Side-chain replacements in a minibinder against a putative TniB-like transposition protein

The target is a putative TniB-like transposition protein from Pseudomonas putida.

Target sequence: MDTRIKAMHQEFWIDYNSSEAVFRMINNIANVPGRLTAPALLVVGPGGSGKSAIIAQIPKRVKNSSGLLMLDMAESPEINVKKTLRAELALALNLPSSPGARAKSGDEIPNEIREVIKLRKIWGVVIDEFHDALLRSKQEQRINMSILKKLLGPEYGLKLFCFGTVDARNALNSNTEFKRRFKEIVLDDWVEN

Starting binder sequence: SEELIRWIRFFIRYLKYKKRRVEFAEWKDPEEKERKLKEYEEEIKVKEEILERLEKEEEEEKQ

A model of the two together, with the target as the first chain:
Amino acid sequence: MDTRIKAMHQEFWIDYNSSEAVFRMINNIANVPGRLTAPALLVVGPGGSGKSAIIAQIPKRVKNSSGLLMLDMAESPEINVKKTLRAELALALNLPSSPGARAKSGDEIPNEIREVIKLRKIWGVVIDEFHDALLRSKQEQRINMSILKKLLGPEYGLKLFCFGTVDARNALNSNTEFKRRFKEIVLDDWVEN
Amino acid sequence: SEELIRWIRFFIRYLKYKKRRVEFAEWKDPEEKERKLKEYEEEIKVKEEILERLEKEEEEEKQ
């Protein structure tokens, strides 16, 4: 009994410390000037590790969070066709996605997306369930990686804050450019139960 | 307070995005899709009502 109480306190304390480190890093990255290559953050944790709680605190803990675009890449067995990262960008911006118009080299981002990003002064993107953007066919993964590279590049200069499992880390590590650009914070699974 | 107002605005924006993800997806079961859409609609409605009250109170405190 005492051992379980101590374990709960340690899990709470560690989870609380991990949360502070995440917000410190997000705000540090937010302060990087836009003319530089945009940095990115990967927050790694299993389900129940506090990722959703961290995302819920963004409006309170992150300066100018109104300029953050929120994406959710979650897959559902109830859905017949997975959306591309490009389609999710359009949905998050409240733009029409092209119905059925997914090309194999569909890594081109329409000008409408770029113009709305500029108009709304979007400076960063939060991507929840990031592993689901990467655990796809080789071709789809390559397309999504190309889109992420463009968002980080000089045309957009968007900071990326990605939340996912270790599978997302493994996928990013297979690409040396992303390996170098992504800072990483690992969450414990102390609050899983 | 201004902090709570920002928080609720952020969540309404995020919920509306999530609703669009459901609305513009191709579902195997249309009844399940409709149930999920109604869940988001109700949650958004509740939060919009709270936001309206908070904005009214904030305006009155400034006067």

All structures here are computed rather than measured, so read every effect on binding as a prediction.

Design 1. The binder takes proline in place of Glu26, and its predicted binding is essentially unchanged. This loop position hydrogen-bonds to the target's Asn80, backbone to backbone. Proline preserves that link and adds further hydrogen bonding to Asn80 and packing against the target's Val81, without a clear benefit. Glu26 stays.

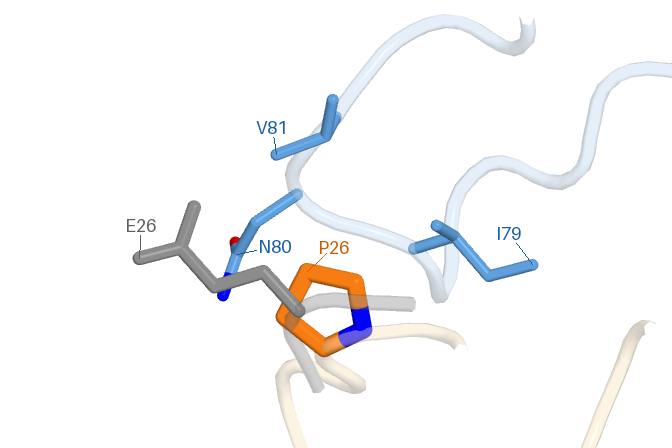
Proline in place of Glu26 near target residues Ile79, Asn80 and Val81, with the old side chain gray, the new one orange and the target's residues blue. Each close-up shows one of several predicted models, with close polar atoms joined by dashes; the text counts only contacts that most of the models share.

Design 2. On this prediction, tyrosine in place of Trp27 would make binding little different. Either ring rests against the target's Glu78 and Ile79, suggesting that the smaller aromatic covers this loop well enough. The binder's Glu32 also comes near the like-charged Glu78. The starting sequence remains the best design so far.

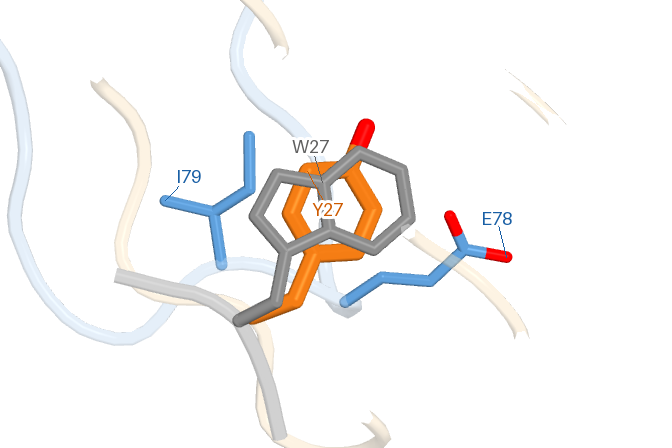
Tyrosine in place of Trp27, beside the target's Glu78 and Ile79.

Design 3. Here the binder carries threonine in place of Lys28, and it roughly matches the best design so far in modeled binding. From the binder's loop, lysine hydrogen-bonds to the target backbone at Pro77 and Glu78 and lies against Glu78 and Asn80. Threonine trades all this for contact with the target's Ile79, so those bonds appear dispensable. The replacement is not kept.

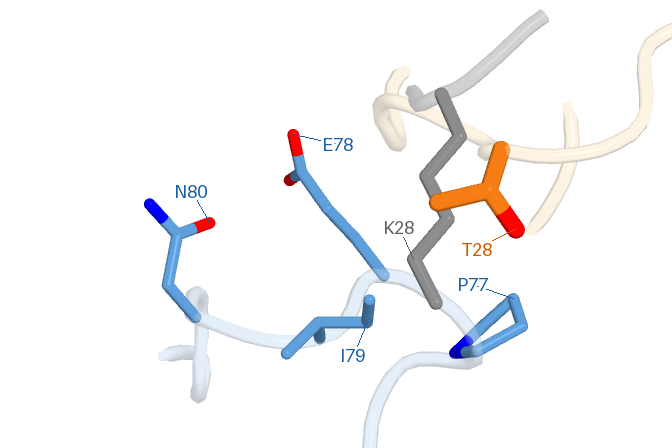
Threonine in place of Lys28, with the target's Pro77, Glu78, Ile79 and Asn80.

Design 4. The binder is modified with glutamate in place of Trp7, and its predicted affinity rises. Tryptophan, in the first helix, touches the target's Pro59 and hydrogen-bonds to the backbone of its Ala56. Glutamate gives up that bond but packs against both Pro59 and Lys60, while the binder's Phe11 also reaches Pro59. An acidic side chain may suit the neighborhood of the positive Lys60, although no salt bridge is modeled. Glu7 is carried forward.

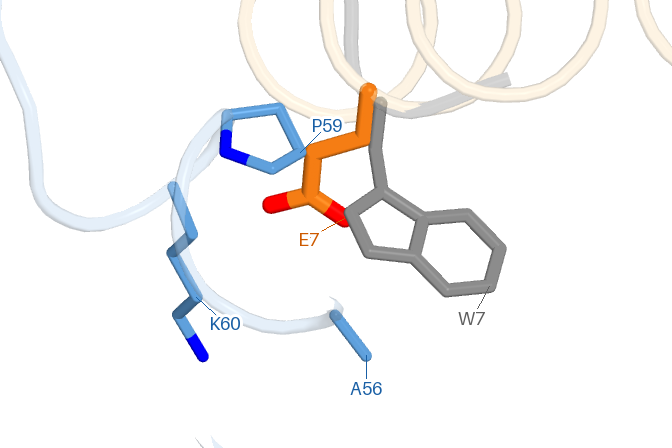
Glutamate in place of Trp7, with the target's Ala56, Pro59 and Lys60.

Design 5. With phenylalanine in place of Tyr14, predicted binding is impaired relative to the Glu7 design. Both rings extend from the first helix onto Met70, in a strand of the target. The only chemical difference is tyrosine's hydroxyl, and the contacts do not explain why it matters. Tyr14 stays.

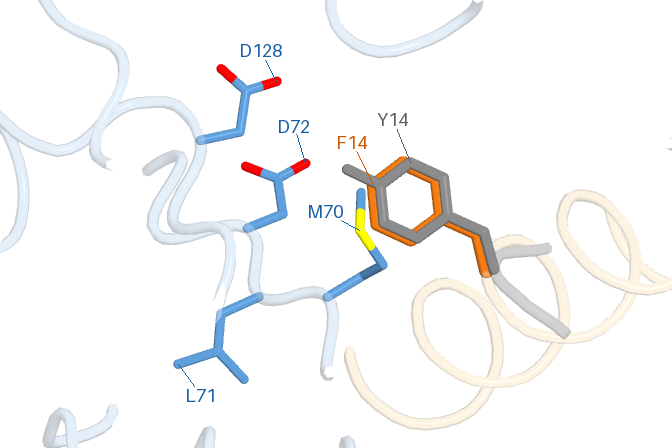
Phenylalanine in place of Tyr14, with the target's Met70, Leu71, Asp72 and Asp128.

Design 6. Leucine in place of Phe24 is predicted to make binding weaker. At the end of the first helix, leucine still meets the target's Leu91, but the hydrogen bond from the binder's backbone to the target's Lys83 disappears. A broad ring may cover Leu91 better than a branched side chain does, though the cause is uncertain. Phe24 is retained.

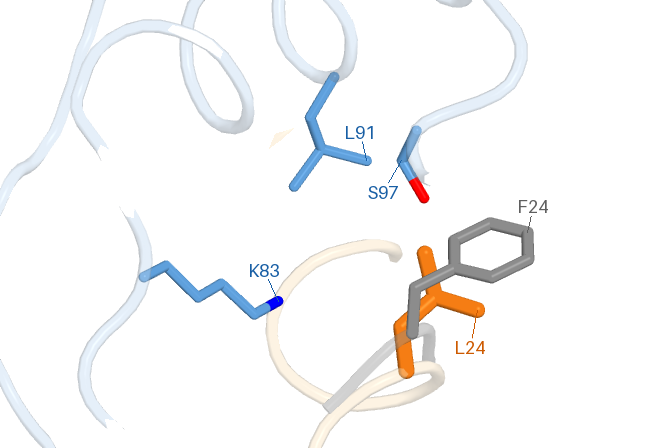
Leucine in place of Phe24, with the target's Lys83, Leu91 and Ser97.

Design 7. Carrying glycine in place of Phe11, the binder underperforms the best design so far in computed binding. The ring lies against Ala56 and Pro59 on a target helix, whereas glycine makes no lasting contact. The lost nonpolar packing is a likely cause, and glycine's flexibility may also loosen the binder's first helix. The replacement is dropped.

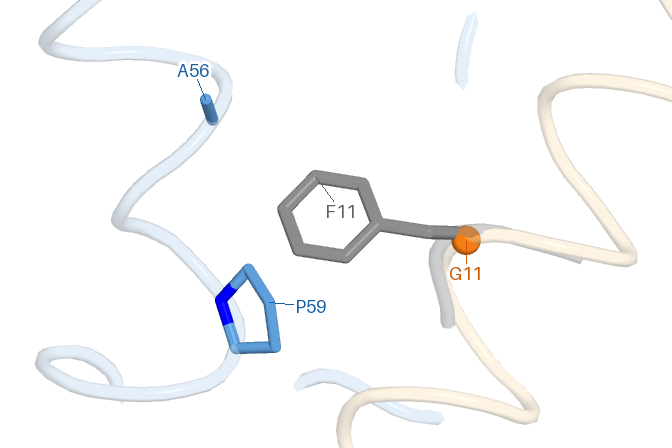
Glycine in place of Phe11, with the target's Ala56 and Pro59.

Design 8. The replacement is tryptophan in place of Tyr17, and modeled affinity falls. From the first helix, tyrosine contacts the target's strand at Met70, Leu71 and Asp72 and its helix at Leu91 and Ala92, while hydrogen-bonding to Glu88 and the Asp72 backbone. Tryptophan keeps the strand packing and reaches the target's Asp128, but loses the helix contacts and the hydrogen bonds. The binder shifts, suggesting that the larger ring fits poorly, and a new salt bridge from its Glu3 to the target's Lys60 does not compensate. Tyr17 stays.

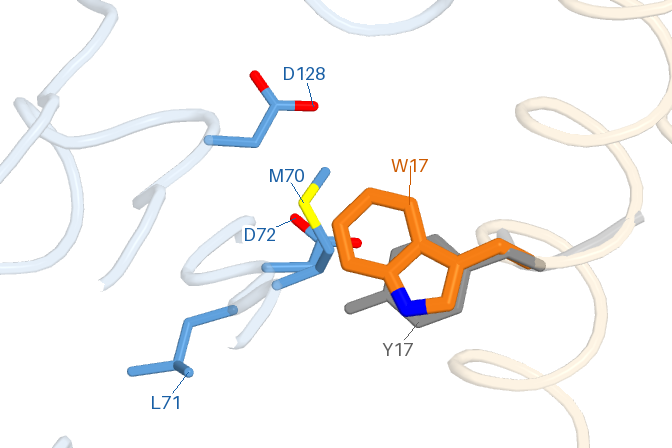
Tryptophan in place of Tyr17, with the old binder overlaid on the new pose and the target's Met70, Leu71, Asp72 and Asp128 drawn.

Design 9. The variant with glutamine in place of Arg13 is severely impaired in predicted binding. Arginine reaches from the first helix to hydrogen-bond with the target backbone at Ser65 and Leu68, while glutamine finds no stable partner. Arginine's length and its guanidinium group, a good donor to backbone carbonyls, probably make the difference. Arg13 is kept.

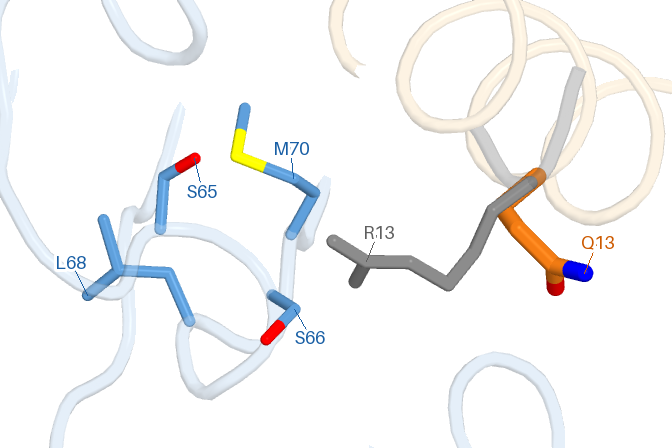
Glutamine in place of Arg13, with the target's Ser65, Ser66, Leu68 and Met70.

Design 10. On this prediction, tyrosine in place of Arg20 would make binding far weaker. This arginine in the first helix lies along the target's Leu91 and Asn94 and hydrogen-bonds to the Leu91 backbone. With tyrosine, the binder cannot be placed reliably on the target, so there are no new contacts to interpret. A rigid ring may be unable to mimic arginine's flexible reach. Arg20 stays.

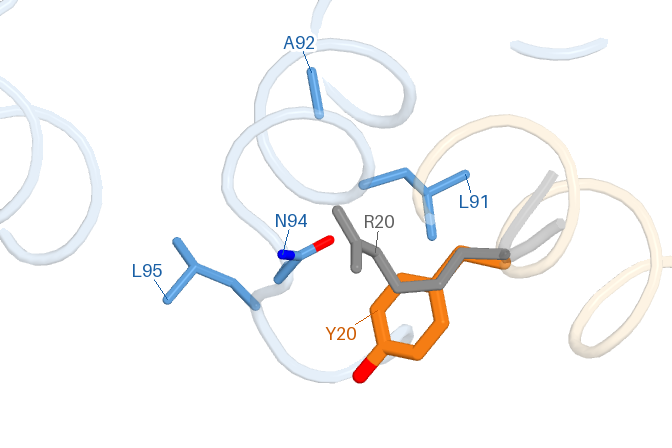
Tyrosine in place of Arg20, with the target's Leu91, Ala92, Asn94 and Leu95.

Design 11. This binder carries phenylalanine in place of Lys18 and falls far behind the best design so far in predicted binding. Lysine, on the first helix, rests against the target's Asp72 and forms a salt bridge with it. An uncharged ring cannot supply that pairing, which may explain the loss, but the modeled complex is too uncertain to say where the ring goes. Lys18 is retained.

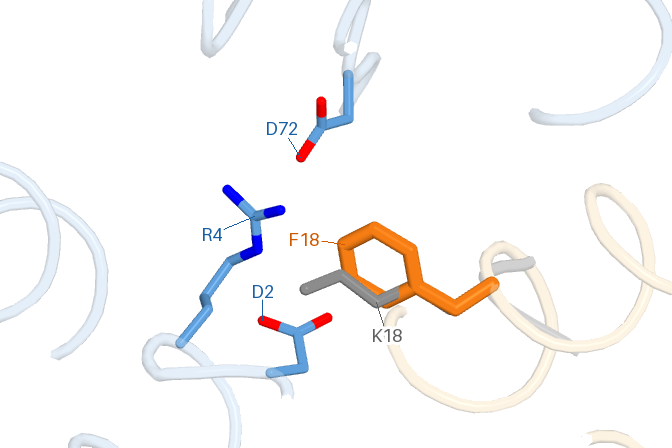
Phenylalanine in place of Lys18, with the target's Asp2, Arg4 and Asp72.

Design 12. The binder is modified with histidine in place of Arg20, and its computed affinity falls sharply. Histidine still touches the target's Leu91, but neither bonds to its backbone nor reaches Asn94, probably because it is too short. Elsewhere, the binder's Arg21 gains a salt bridge to the target's Asp72 but nears the like-charged Lys83, which loses its bond to the binder's Phe24. The replacement is discarded.

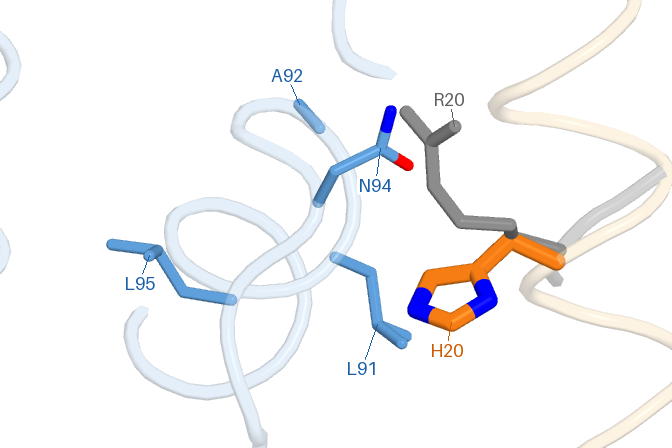
Histidine in place of Arg20, with the target's Leu91, Ala92, Asn94 and Leu95.

Design 13. With glutamine in place of Arg21, predicted binding is improved. Arginine, late in the first helix, hydrogen-bonds to the target backbone at Asp72 and Ala74, packs against Asp72 and Glu88, and forms a salt bridge with Glu88. Glutamine simply hydrogen-bonds to Glu88 and the Asp72 backbone. The binder's Arg13 and Glu26 gain contact with the target's Ser66 and Val81, respectively, while its Lys18 loses packing on Asp72 and its Phe24 loses the bond to Lys83. These exchanges do not clearly explain the gain, though a compact, neutral amide may sit more easily here. Gln21 joins Glu7 in the best design so far.

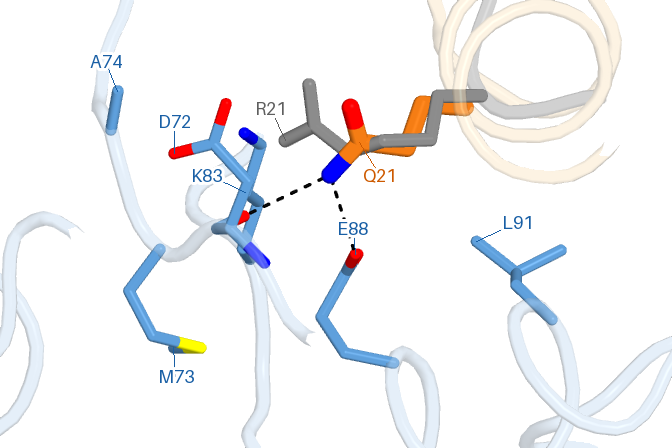
Glutamine in place of Arg21, with the target's Asp72, Met73, Ala74, Lys83, Glu88 and Leu91.

Design 14. Tryptophan in place of Tyr17, now alongside Gln21, is expected to make binding much weaker. Again the hydrogen bonds to the target's Asp72 and Glu88 vanish, along with packing on Leu91 and Ala92. The binder moves, drawing its Glu7 off the target's Pro59 and Lys60, and its Phe10 off Ile58. The extra bulk seems to disturb distant parts of the interface, and Tyr17 stays.

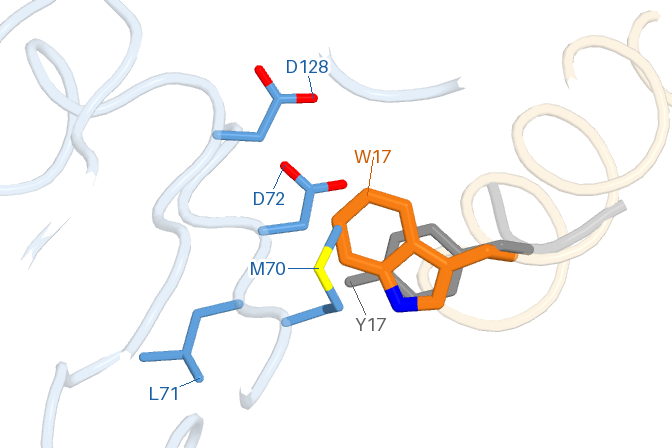
Tryptophan in place of Tyr17 near the target's Met70, Leu71, Asp72 and Asp128, with the old binder superimposed on the new pose.

Design 15. Carrying alanine in place of Phe10, the binder greatly underperforms the best design so far in modeled binding. The ring spans the target's Ile58, Pro59, Ser65 and Met70, whereas alanine reaches only Pro59. The binder changes position, its Phe11 leaves the target's Ala56 and Pro59, and its Arg13 loses the bond to Ser65. Phe10 appears to anchor the first helix on this largely nonpolar patch, and it is kept.

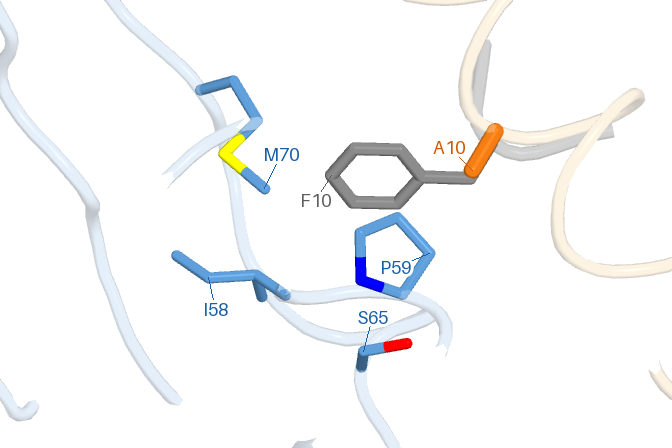
Alanine in place of Phe10, with the target's Ile58, Pro59, Ser65 and Met70.

Design 16. The replacement is tyrosine in place of Trp27, this time with Glu7 and Gln21 present, and predicted affinity holds about steady. Packing on the target's Glu78 and Ile79 persists, and the binder's Glu32, in the second helix, now touches Glu78. Either aromatic ring seems adequate, and Trp27 remains.

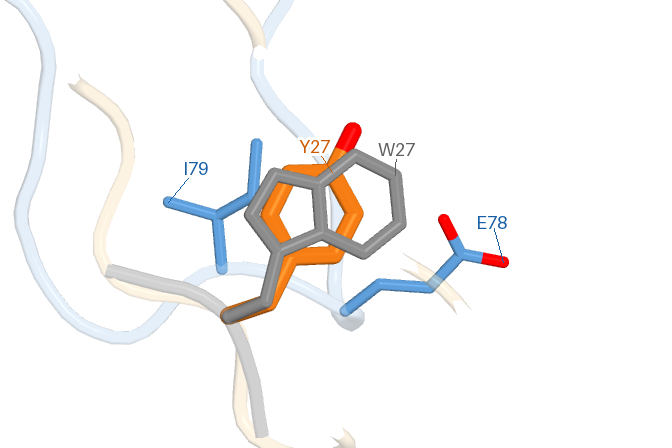
Tyrosine in place of Trp27, next to the target's Glu78 and Ile79.

Design 17. The variant with valine in place of Arg20 is greatly impaired in predicted binding. In the best design so far, arginine hydrogen-bonds to the target's Asn94 and to the backbone of Leu91 and Leu95, besides packing against Leu91 and Asn94. Valine retains only the packing on Leu91. Its short, nonpolar side chain cannot make those bonds, which likely accounts for the loss. Arg20 stays.

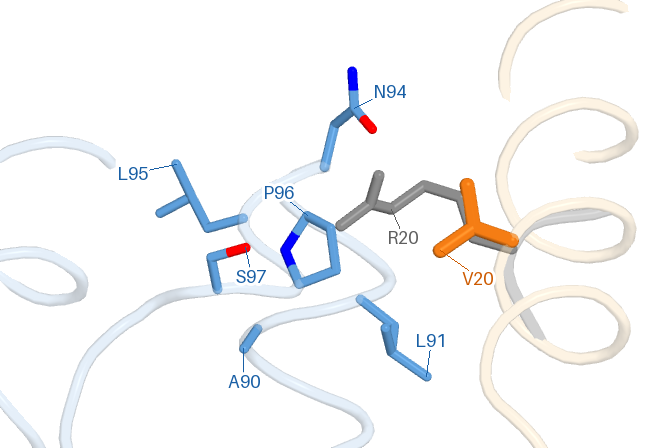
Valine in place of Arg20, with the target's Ala90, Leu91, Asn94, Leu95, Pro96 and Ser97.

The best design overall is design 13, with glutamate in place of Trp7 and glutamine in place of Arg21. It is predicted to bind far better than the starting binder, and its interface is modeled with confidence.

Final binder sequence: SEELIREIRFFIRYLKYKKRQVEFAEWKDPEEKERKLKEYEEEIKVKEEILERLEKEEEEEKQ

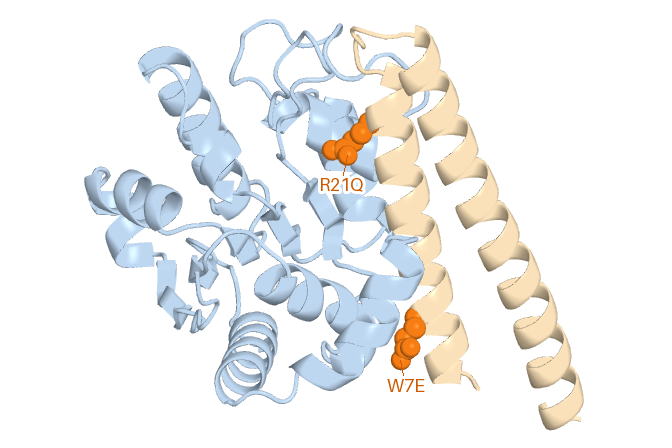
The whole final complex, with the target pale blue, the binder pale orange and the changed side chains, Glu7 and Gln21, as orange spheres.

The predictions favor a binder whose first helix carries the interface, with well-fitted aromatic rings on the target's nonpolar surface. The binder's Phe10 and Phe11 cover the patch around the target's Pro59, its Tyr14 meets Met70, and its Phe24 meets Leu91. Its Tyr17 spans a target strand and helix while also hydrogen-bonding. Stripping the ring from position 10 or 11, removing the hydroxyl at 14, enlarging the ring at 17 or using leucine at 24 all weaken predicted binding.

Among the binder's polar positions, the predictions favor long hydrogen-bond donors, Arg13 and Arg20, for reaching the target backbone, and a positive Lys18 opposite the target's Asp72. They argue strongly against glutamine at 13, phenylalanine at 18, and tyrosine, histidine or valine at 20. The replacements tried at loop positions 26 to 28 make little difference. The predicted gains come from smaller polar side chains on the first helix: glutamate at 7, beside the target's Pro59 and Lys60, and glutamine at 21, bridging the target's Asp72 and Glu88.